# An antibody Fv against a cyanobacterial DUF1830 protein

A surface that mixes greasy side chains, charged groups and exposed backbone poses a chemical problem: a binder must cover the nonpolar parts without leaving buried polar groups unpaired. Our target, a DUF1830 domain-containing protein from Cyanobacteriota, presents such a surface.

Target sequence: MLCCYVNGTSKMLMARIANIPDWRFERVIFPEERLLFEAPPHAKLEIHRNTEMGTILSDSIPCRYLRVSKISDSNRVVLSSKIA

Starting antibody Fv: VH: EVQLVESGGGLVQPGGSLRLSCAASGLTFSSHIERWVRQAPGKGLEWVSLITILEGLSYADSVKGRFIISRHNSKNILYLQMNSLRAEDTAVYFCARHDFHDTSEVWGQGTAVTVSA VL: DIQLTQSPSFLSASVGDRVTITCRASQGIDNDVAWYQQKPGRAPKLLIYADSSLASGVPSRFSGSGSGTVFTLTISSLQPEDFATYYCQQELVFPATFGQGTKLEIK

Here is the predicted structure of the unmutated complex.
């Protein structure tokens, strides 16, 4: 399924899918970027934030809640050309 | 602390309409989803509708085409527009919010809807 | 749609008993089961999410387990305040569904 995540923060974030066998996905998302990606229904998107003490997990979102419902009517742009 | 308060329930005739509201207070506006769940008198819980983080909409088959979930993000109000009401829609309607930042879930107290001639 | 069937529908037990409630899904749902407690006249309360993760503030006597199509909620030592109706829920496949409920009465 086609999904989207928006980094609404002023910080760089790292998005990762780690809960699906053979489905490795990891991307950096700059402030205000939109990440468009494919994920299976059981996937969870981890959002990691860098701190001076290291990287911390800030969100874990089931990808089914990030599904793009009408992609043909969306003016969203893929902000990353890389696909896992 | 997040609190949810439903309103807009009441008595309505079959074929009528009602709009339920769910006002949230104490919010952090982050990654969250919101649901409507109903419970008929003496019966179990029935999932009614959900709005996703990206405002994707989902409905139970029993209400599809008659109910419309929506939300006003800046006012932190969730709505359920209920049209073409039937006797089987008689229930207490709860709103619920799940926040993925801290994995918390909050429910309102419910608002009663009675559909009767 | 995924149907969730709970057993038993009604259970009577004494304080201190170990209680197990079963939820069976009509098709495989990974570890994506939630358990709710509801007392009369009150909103549901989340107990267990993601099959076995305990919600904040929930006593450790509650536990969840299972996978695939069969899931259980266990109360290891029943307390008077555990009188309630219990529901399983899935939200992996839309529309989400609840089990029919299990009413637990304390003798």
């Amino acid at each position: 399924m086609l999904c989207c995540y928006v980094n609404g923060t002023s910080k760089m974030l790292m998005a990762r899918i780690a809960n699906i066998p053979d489905w490795r996905f990891e991307r950096v998302i700059f402030p205000e970027e939109r990440l468009l990606f494919e994920a299976p229904p059981h996937a969870k998107l981890e959002i990691h934030r860098n701190t001076e003490m290291g990287t911390i997990l800030s969100d874990s979102i089931p990808c089914r809640y990030l599904r793009v419902s009408k992609i043909s009517d969306s003016n969203r742009v893929v902000l990353s050309s890389k696909i896992a | 602390e997040v609190q949810l308060v439903e309103s807009g329930g009441g008595l309505v005739q079959p074929g009528g309409s009602l709009r339920l509201s769910c006002a949230a207070s104490g919010l952090t506006f982050s990654s969250h989803i919101e649901r409507w769940v109903r419970q008929a008198p003496g019966k179990g819980l029935e999932w009614v509708s959900l709005i996703t983080i990206l405002e994707g909409l989902s409905y139970a088959d029993s209400v599809k085409g008659r109910f419309i979930i929506s939300r006003h993000n800046s006012k932190n109000i969730l709505y359920l527009q209920m049209n073409s009401l039937r006797a089987e829609d008689t229930a207490v309607y709860f709103c619920a919010r799940h926040d993925f930042h801290d994995t918390s879930e909050v429910w309102g107290q419910g608002t009663a809807v009675t559909v009767s001639a | 749609d995924i149907q969730l069937t709970q057993s038993p529908s009604f259970l009577s037990a004494s304080v201190g008993d170990r209680v197990t409630i079963t939820c069976r899904a009509s098709q495989g749902i990974d570890n994506d089961v939630a358990w709710y407690q509801q007392k009369p006249g009150r909103a549901p309360k989340l107990l267990i999410y993601a099959d076995s993760s305990l919600a904040s503030g929930v006593p450790s006597r509650f536990s969840g387990s299972g996978s695939g199509t069969v899931f259980t909620l266990t109360i290891s030592s029943l307390q008077p305040e555990d009188f309630a109706t219990y529901y399983c829920q899935q939200e992996l496949v839309f529309p989400a569904t609840f089990g029919q409920g299990t009413k637990l009465e304390i003798k």

Binder residues carry H: for the heavy chain or L: for the light chain, and target residues have no prefix. Numbering is sequential along each chain. All structures are models, and every gain, loss or tie in binding is computed rather than measured. Each candidate is compared with the parent, the best design so far.

## The heavy-chain loops around Tyr65 and Leu66

The first candidate carries H:I33V, and predicted affinity is essentially unchanged. This CDR-H1 residue rests against Tyr65 as either isoleucine or valine, while the pose shifts and L:Leu92 reaches Pro41. The extra carbon seems dispensable, but the parent stays.

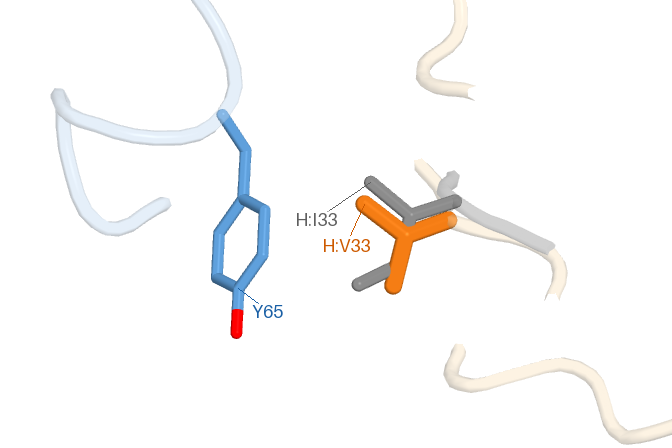
H:I33V beside Tyr65, with the old binder laid onto the new pose, the old side chain gray, the new one orange and target residues blue. Dashes in these pictures mark polar contacts in a single prediction; the text counts only contacts that most of the models share.

Combining H:I33V with H:E55G and H:H101D makes the modelled interaction much weaker, with no reliable pose. In the parent, H:Glu55 has no steady partner, whereas H:His101 in CDR-H3 hydrogen-bonds to Asp59 and the Ser58 backbone. An aspartate facing Asp59 could be repelled, though the substitutions are not tested separately enough to establish this.

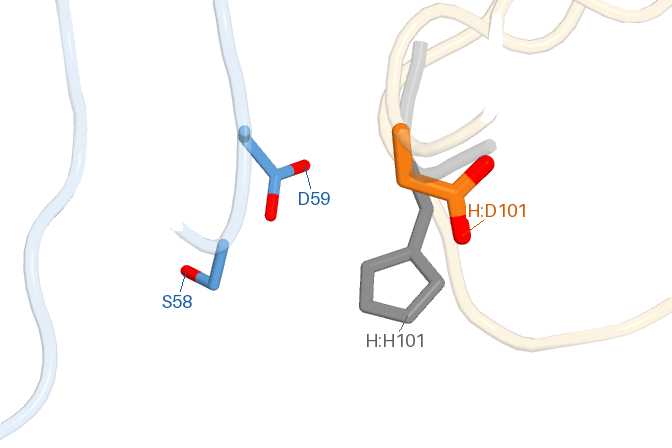
H:H101D near Ser58 and Asp59, with the variant laid onto the parent's pose.

With H:I53Y, predicted affinity is lower. The CDR-H2 isoleucine sits against Ile61 and Leu66, and a tyrosine may be too bulky for that space. The candidate's placement is uncertain, so crowding remains an inference.

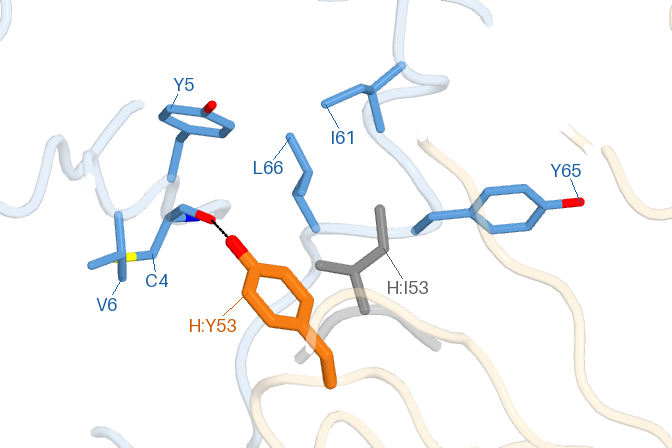
H:I53Y with Ile61, Tyr65, Leu66 and neighbouring target residues.

H:S31G, H:L54Q and L:E91K together lower predicted affinity sharply and leave no trustworthy pose. H:Ser31 only grazes Asp59 and Ile61, and H:Leu54 covers Cys4 and Leu66. L:Glu91 in CDR-L3 does more, hydrogen-bonding to Tyr65 and, through its backbone, to Arg64. Reversing its charge beside an arginine is a plausible but unproven cause.

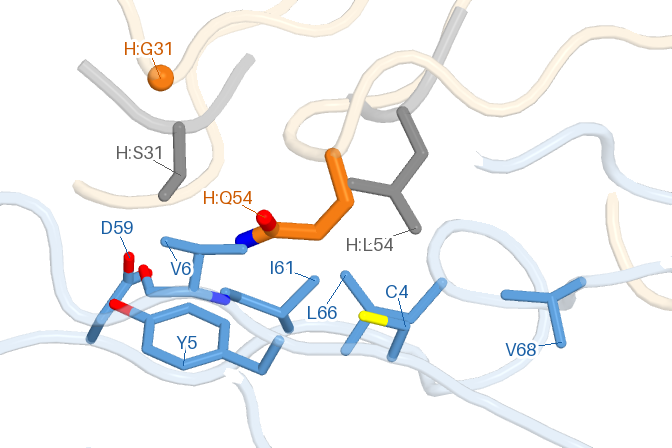
H:L54Q and H:S31G with target residues including Cys4, Asp59, Ile61 and Leu66.

The modelled interaction gets stronger with H:L54N. Leucine offers Cys4 and Leu66 only nonpolar contact, whereas asparagine stays against both, hydrogen-bonds to their backbones and reaches Val68. As the pose shifts, H:Thr52 and H:Leu57 bond to Arg67, and H:Ile53 pairs backbone to backbone with Tyr65, although L:Phe94 leaves that ring. A short amide seems well suited to the exposed main chain here. This candidate becomes the parent.

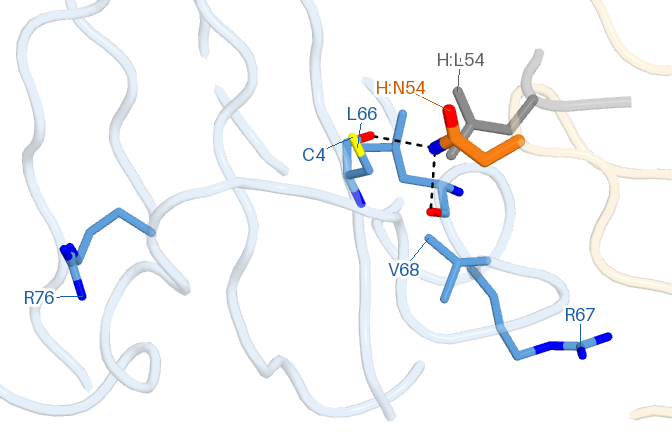
H:L54N with Cys4, Leu66, Arg67, Val68 and Arg76.

H:R35G gives a far lower predicted affinity, and the complex cannot be placed with confidence. The arginine only brushes Tyr65, so its target contacts do not explain the loss. It may support the surrounding loops in a way glycine cannot.

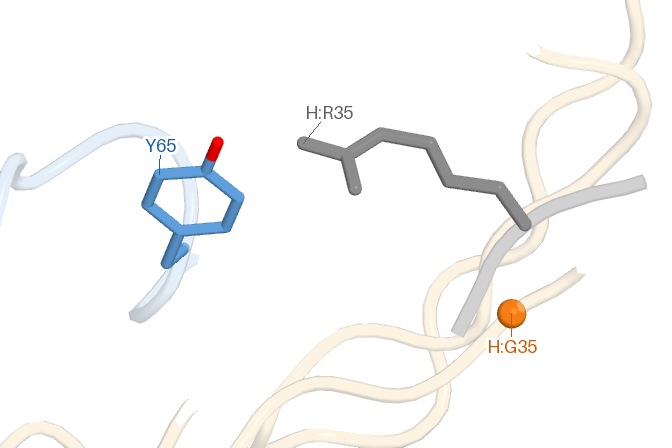
H:R35G near Tyr65.

For H:N54F with L:D30P and L:D32E, the modelled interaction is weaker. Phenylalanine spreads over Cys4, Tyr5, Val6 and Leu66 but cannot make the amide's hydrogen bonds, and the shifted pose loses those from H:Thr52 and H:Ile53 too. In CDR-L1, proline lies closer against His42 and glutamate keeps the salt bridge to Arg64. The lost backbone bonding may outweigh the gains, which include a salt bridge from L:Asp51 to Lys44.

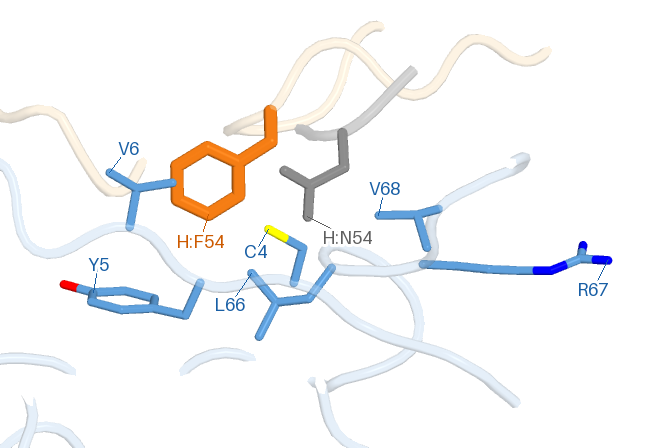
H:N54F with Cys4, Tyr5, Val6, Leu66, Arg67 and Val68.

Predicted affinity falls with H:L50M. Both side chains touch Tyr65, but the pose moves, breaking the bonds from H:Thr52 and H:Leu57 to Arg67 and parting H:Asn54 from Val68. Branched leucine may seat CDR-H2 better than flexible methionine does.

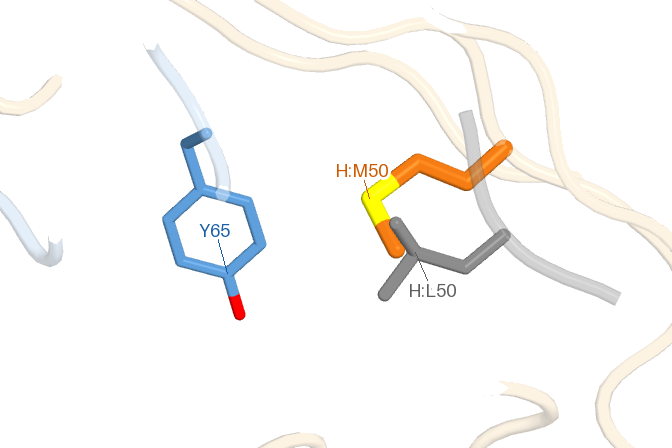
H:L50M beside Tyr65.

## The central patch and the His42 rim

A candidate with H:I33W, H:F100L and L:L92F has a much weaker modelled interaction. Tryptophan still meets Tyr65, and the new light-chain phenylalanine still meets His42. However, H:Phe100 spans Ile61, Pro62 and Tyr65, while leucine reaches only Ile61. L:Glu91 also stops lying against Tyr65. Poorer coverage of this patch is a likely cost, which new light-chain bonds to Lys44 do not repay.

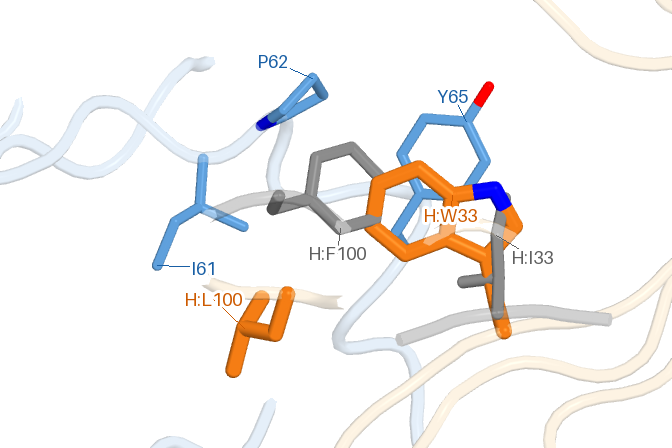
H:F100L and H:I33W with Ile61, Pro62 and Tyr65.

H:L57I, L:D30S and L:L92H lower predicted affinity as a group. Histidine adds a hydrogen bond to His42, while serine gives up aspartate's faint contact with it. In the shifted pose, H:Ile57, H:Thr52 and H:Ser58 all lack the parent's bonds to Arg67. A gain at the rim apparently cannot offset these losses along CDR-H2.

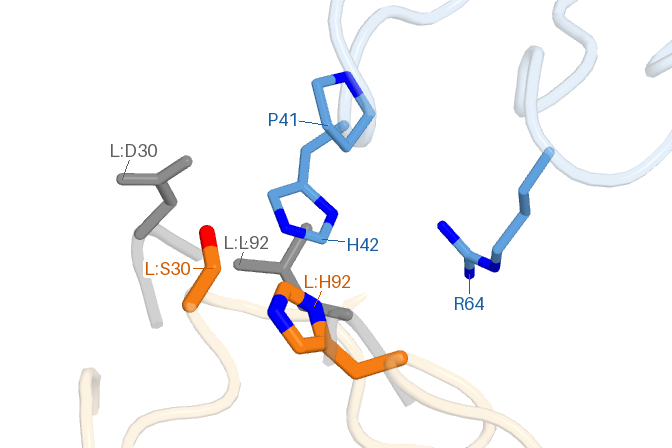
L:L92H and L:D30S with Pro41, His42 and Arg64.

With H:S31N, H:T52M and H:I53V, predicted affinity is higher. Where serine has no steady contact, H:Asn31 hydrogen-bonds to Tyr5 and Asp59 and touches Ile61. Methionine trades threonine's bond to the Arg67 backbone for packing against that residue, while keeping Tyr65. Valine preserves the backbone pairing with Tyr65 and contacts Ile61 as well as Leu66.

Elsewhere, H:Asn54 loosens from Cys4 and Val68 but bonds to the Arg67 backbone, and H:Leu57 releases Arg67. H:Phe100 and H:His101 gain bonds to the backbones of Ser60 and Ser58, respectively. No single substitution can take the credit, and all three pass into the new parent.

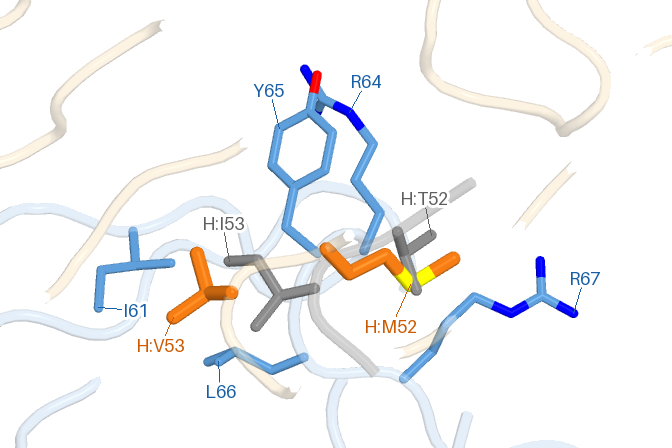
H:I53V and H:T52M with Ile61, Arg64, Tyr65, Leu66 and Arg67.

L:L92Y leaves the modelled interaction about as strong as before and is not kept. Leucine touches Pro41, His42 and Arg64, while tyrosine retains only Pro41. L:Asp30 loses His42 as L:Asp32 settles against Arg64, suggesting that this rim can rearrange at little cost.

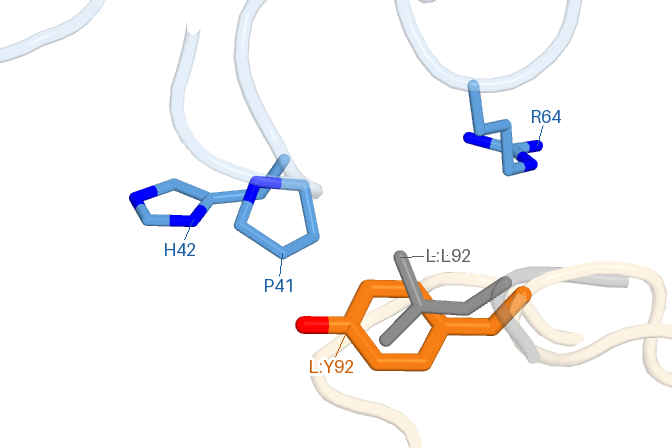
L:L92Y with Pro41, His42 and Arg64.

The set H:I33M, H:F100N and L:F94W weakens the modelled interaction greatly, and no dependable pose emerges. All three original residues contact Tyr65. Small, polar asparagine is a poor substitute for the ring covering Ile61 and Pro62, but H:Phe100 again changes in company, so its share is uncertain.

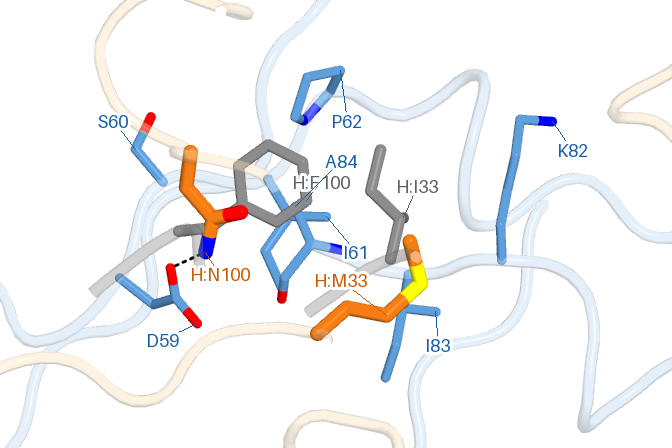
H:F100N and H:I33M with target residues including Ser60, Ile61 and Pro62.

Predicted affinity holds steady with L:F94L, and the parent is retained. Leucine keeps the phenylalanine's contact with Arg67 but not with Tyr65, while L:Leu92 leaves His42 and gains a backbone bond to Arg67. An aromatic ring seems optional at this CDR-L3 position.

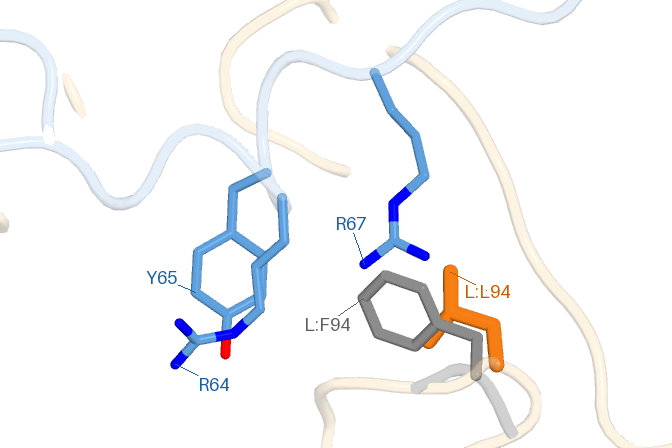
L:F94L with Arg64, Tyr65 and Arg67.

## Polar contacts and the edges of the site

H:E55I, H:L57M and L:E91T yield a much lower predicted affinity, without a credible pose. Neither heavy-chain residue has a steady target contact in the parent. Suspicion therefore falls on L:Glu91, since threonine may be too short to reproduce its hydrogen bond to Tyr65, though indirect effects on CDR-H2 remain possible.

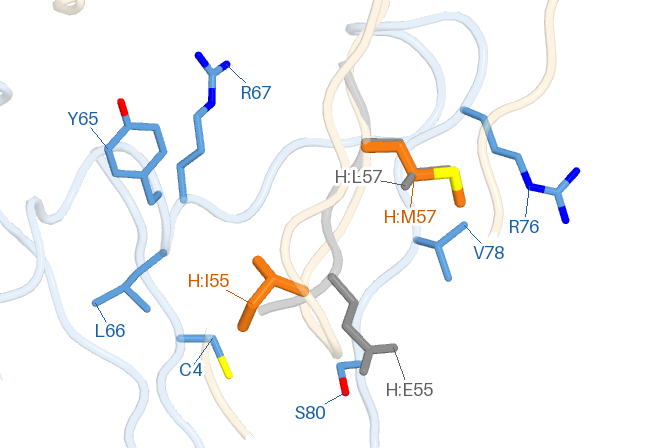
H:E55I and H:L57M near Leu66, Arg67 and Arg76, with the variant laid onto the parent's pose.

The modelled interaction gets far weaker with H:N31Y. Tyrosine still touches Tyr5 and Ile61 and finds the Val6 backbone, but the amide's hydrogen bonds to Tyr5 and Asp59 disappear. H:Val53 also loses Ile61, and H:Phe100 its backbone bond to Ser60. The large ring probably both removes polar pairing and disturbs its neighbours.

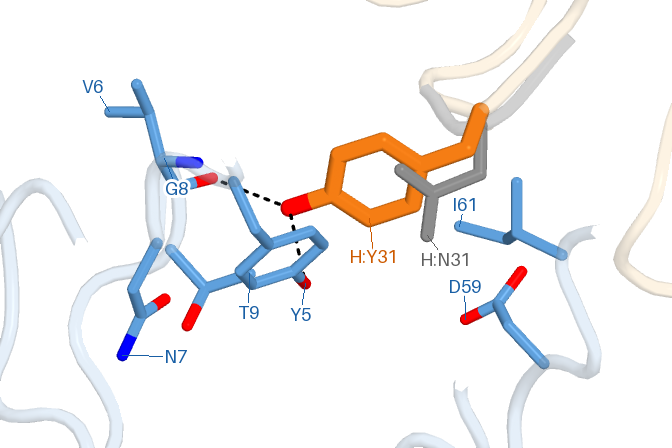
H:N31Y with Tyr5, Val6, Asp59, Ile61 and nearby target residues.

H:T103D raises predicted affinity, and this candidate becomes the parent. Neither threonine nor aspartate at this CDR-H3 position contacts the target steadily, so the contacts offer no explanation. An effect on loop shape or overall charge is conceivable.

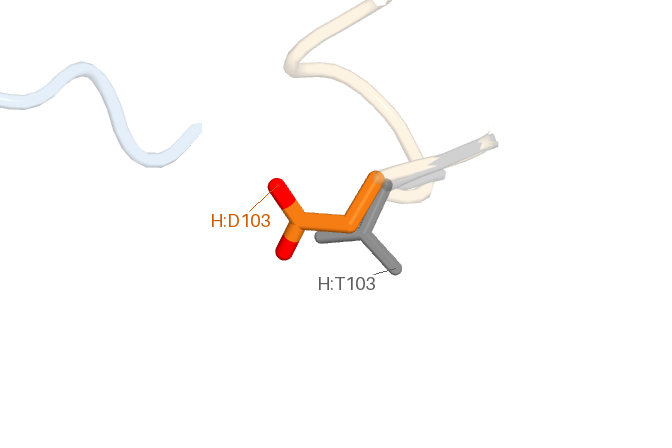
H:T103D, with no target residue close enough to be drawn.

With L:D30I, predicted affinity is about the same, so the parent stays. Aspartate and isoleucine both lie against His42, which suggests that this contact does not need a charge.

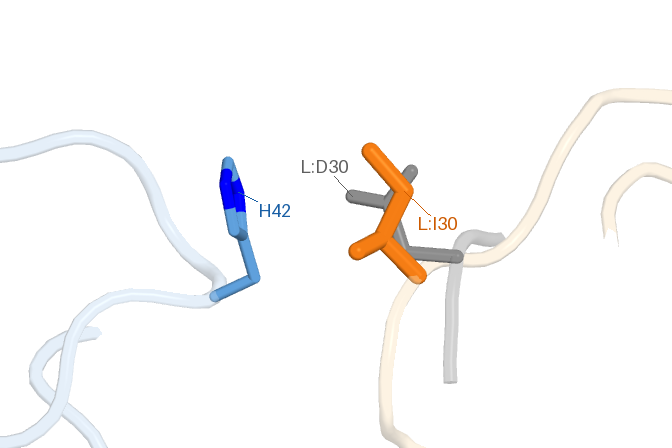
L:D30I beside His42.

## What the site asks of a binder

The best design carries H:S31N, H:T52M, H:I53V, H:L54N and H:T103D. Its predicted affinity is far higher than that of the starting Fv, and its interface is modelled with confidence.

Final sequence: VH: EVQLVESGGGLVQPGGSLRLSCAASGLTFSNHIERWVRQAPGKGLEWVSLIMVNEGLSYADSVKGRFIISRHNSKNILYLQMNSLRAEDTAVYFCARHDFHDDSEVWGQGTAVTVSA VL: DIQLTQSPSFLSASVGDRVTITCRASQGIDNDVAWYQQKPGRAPKLLIYADSSLASGVPSRFSGSGSGTVFTLTISSLQPEDFATYYCQQELVFPATFGQGTKLEIK

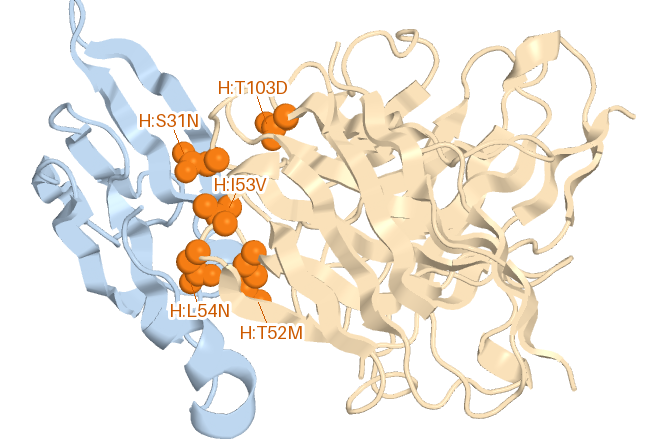
The whole final complex, with the target pale blue, the binder pale orange and side chains that differ from the start as orange spheres.

The predictions favor a nonpolar enclosure for Tyr65 and its neighbours Ile61, Pro62 and Leu66. It uses isoleucine or valine at H:33, leucine at H:50, methionine at H:52, a compact branched residue at H:53 and phenylalanine at H:100.

Around this core, they favor short amides, with H:Asn31 bonding to Tyr5 and Asp59 and H:Asn54 to the backbone of Leu66 and Arg67. H:His101 engages Ser58 and Asp59, L:Glu91 bonds to Tyr65, and L:Asp32 pairs with Arg64. H:Arg35 and H:Asp103 are also favored, for reasons the contacts leave open. Positions L:30, L:92 and L:94 tolerate some variation.

The clearest things to avoid are tyrosine at H:31 or H:53, methionine at H:50 and glycine at H:35. On the weaker evidence of combined substitutions, the predictions also discourage phenylalanine at H:54, an acid at H:101, and replacing H:Phe100 or L:Glu91.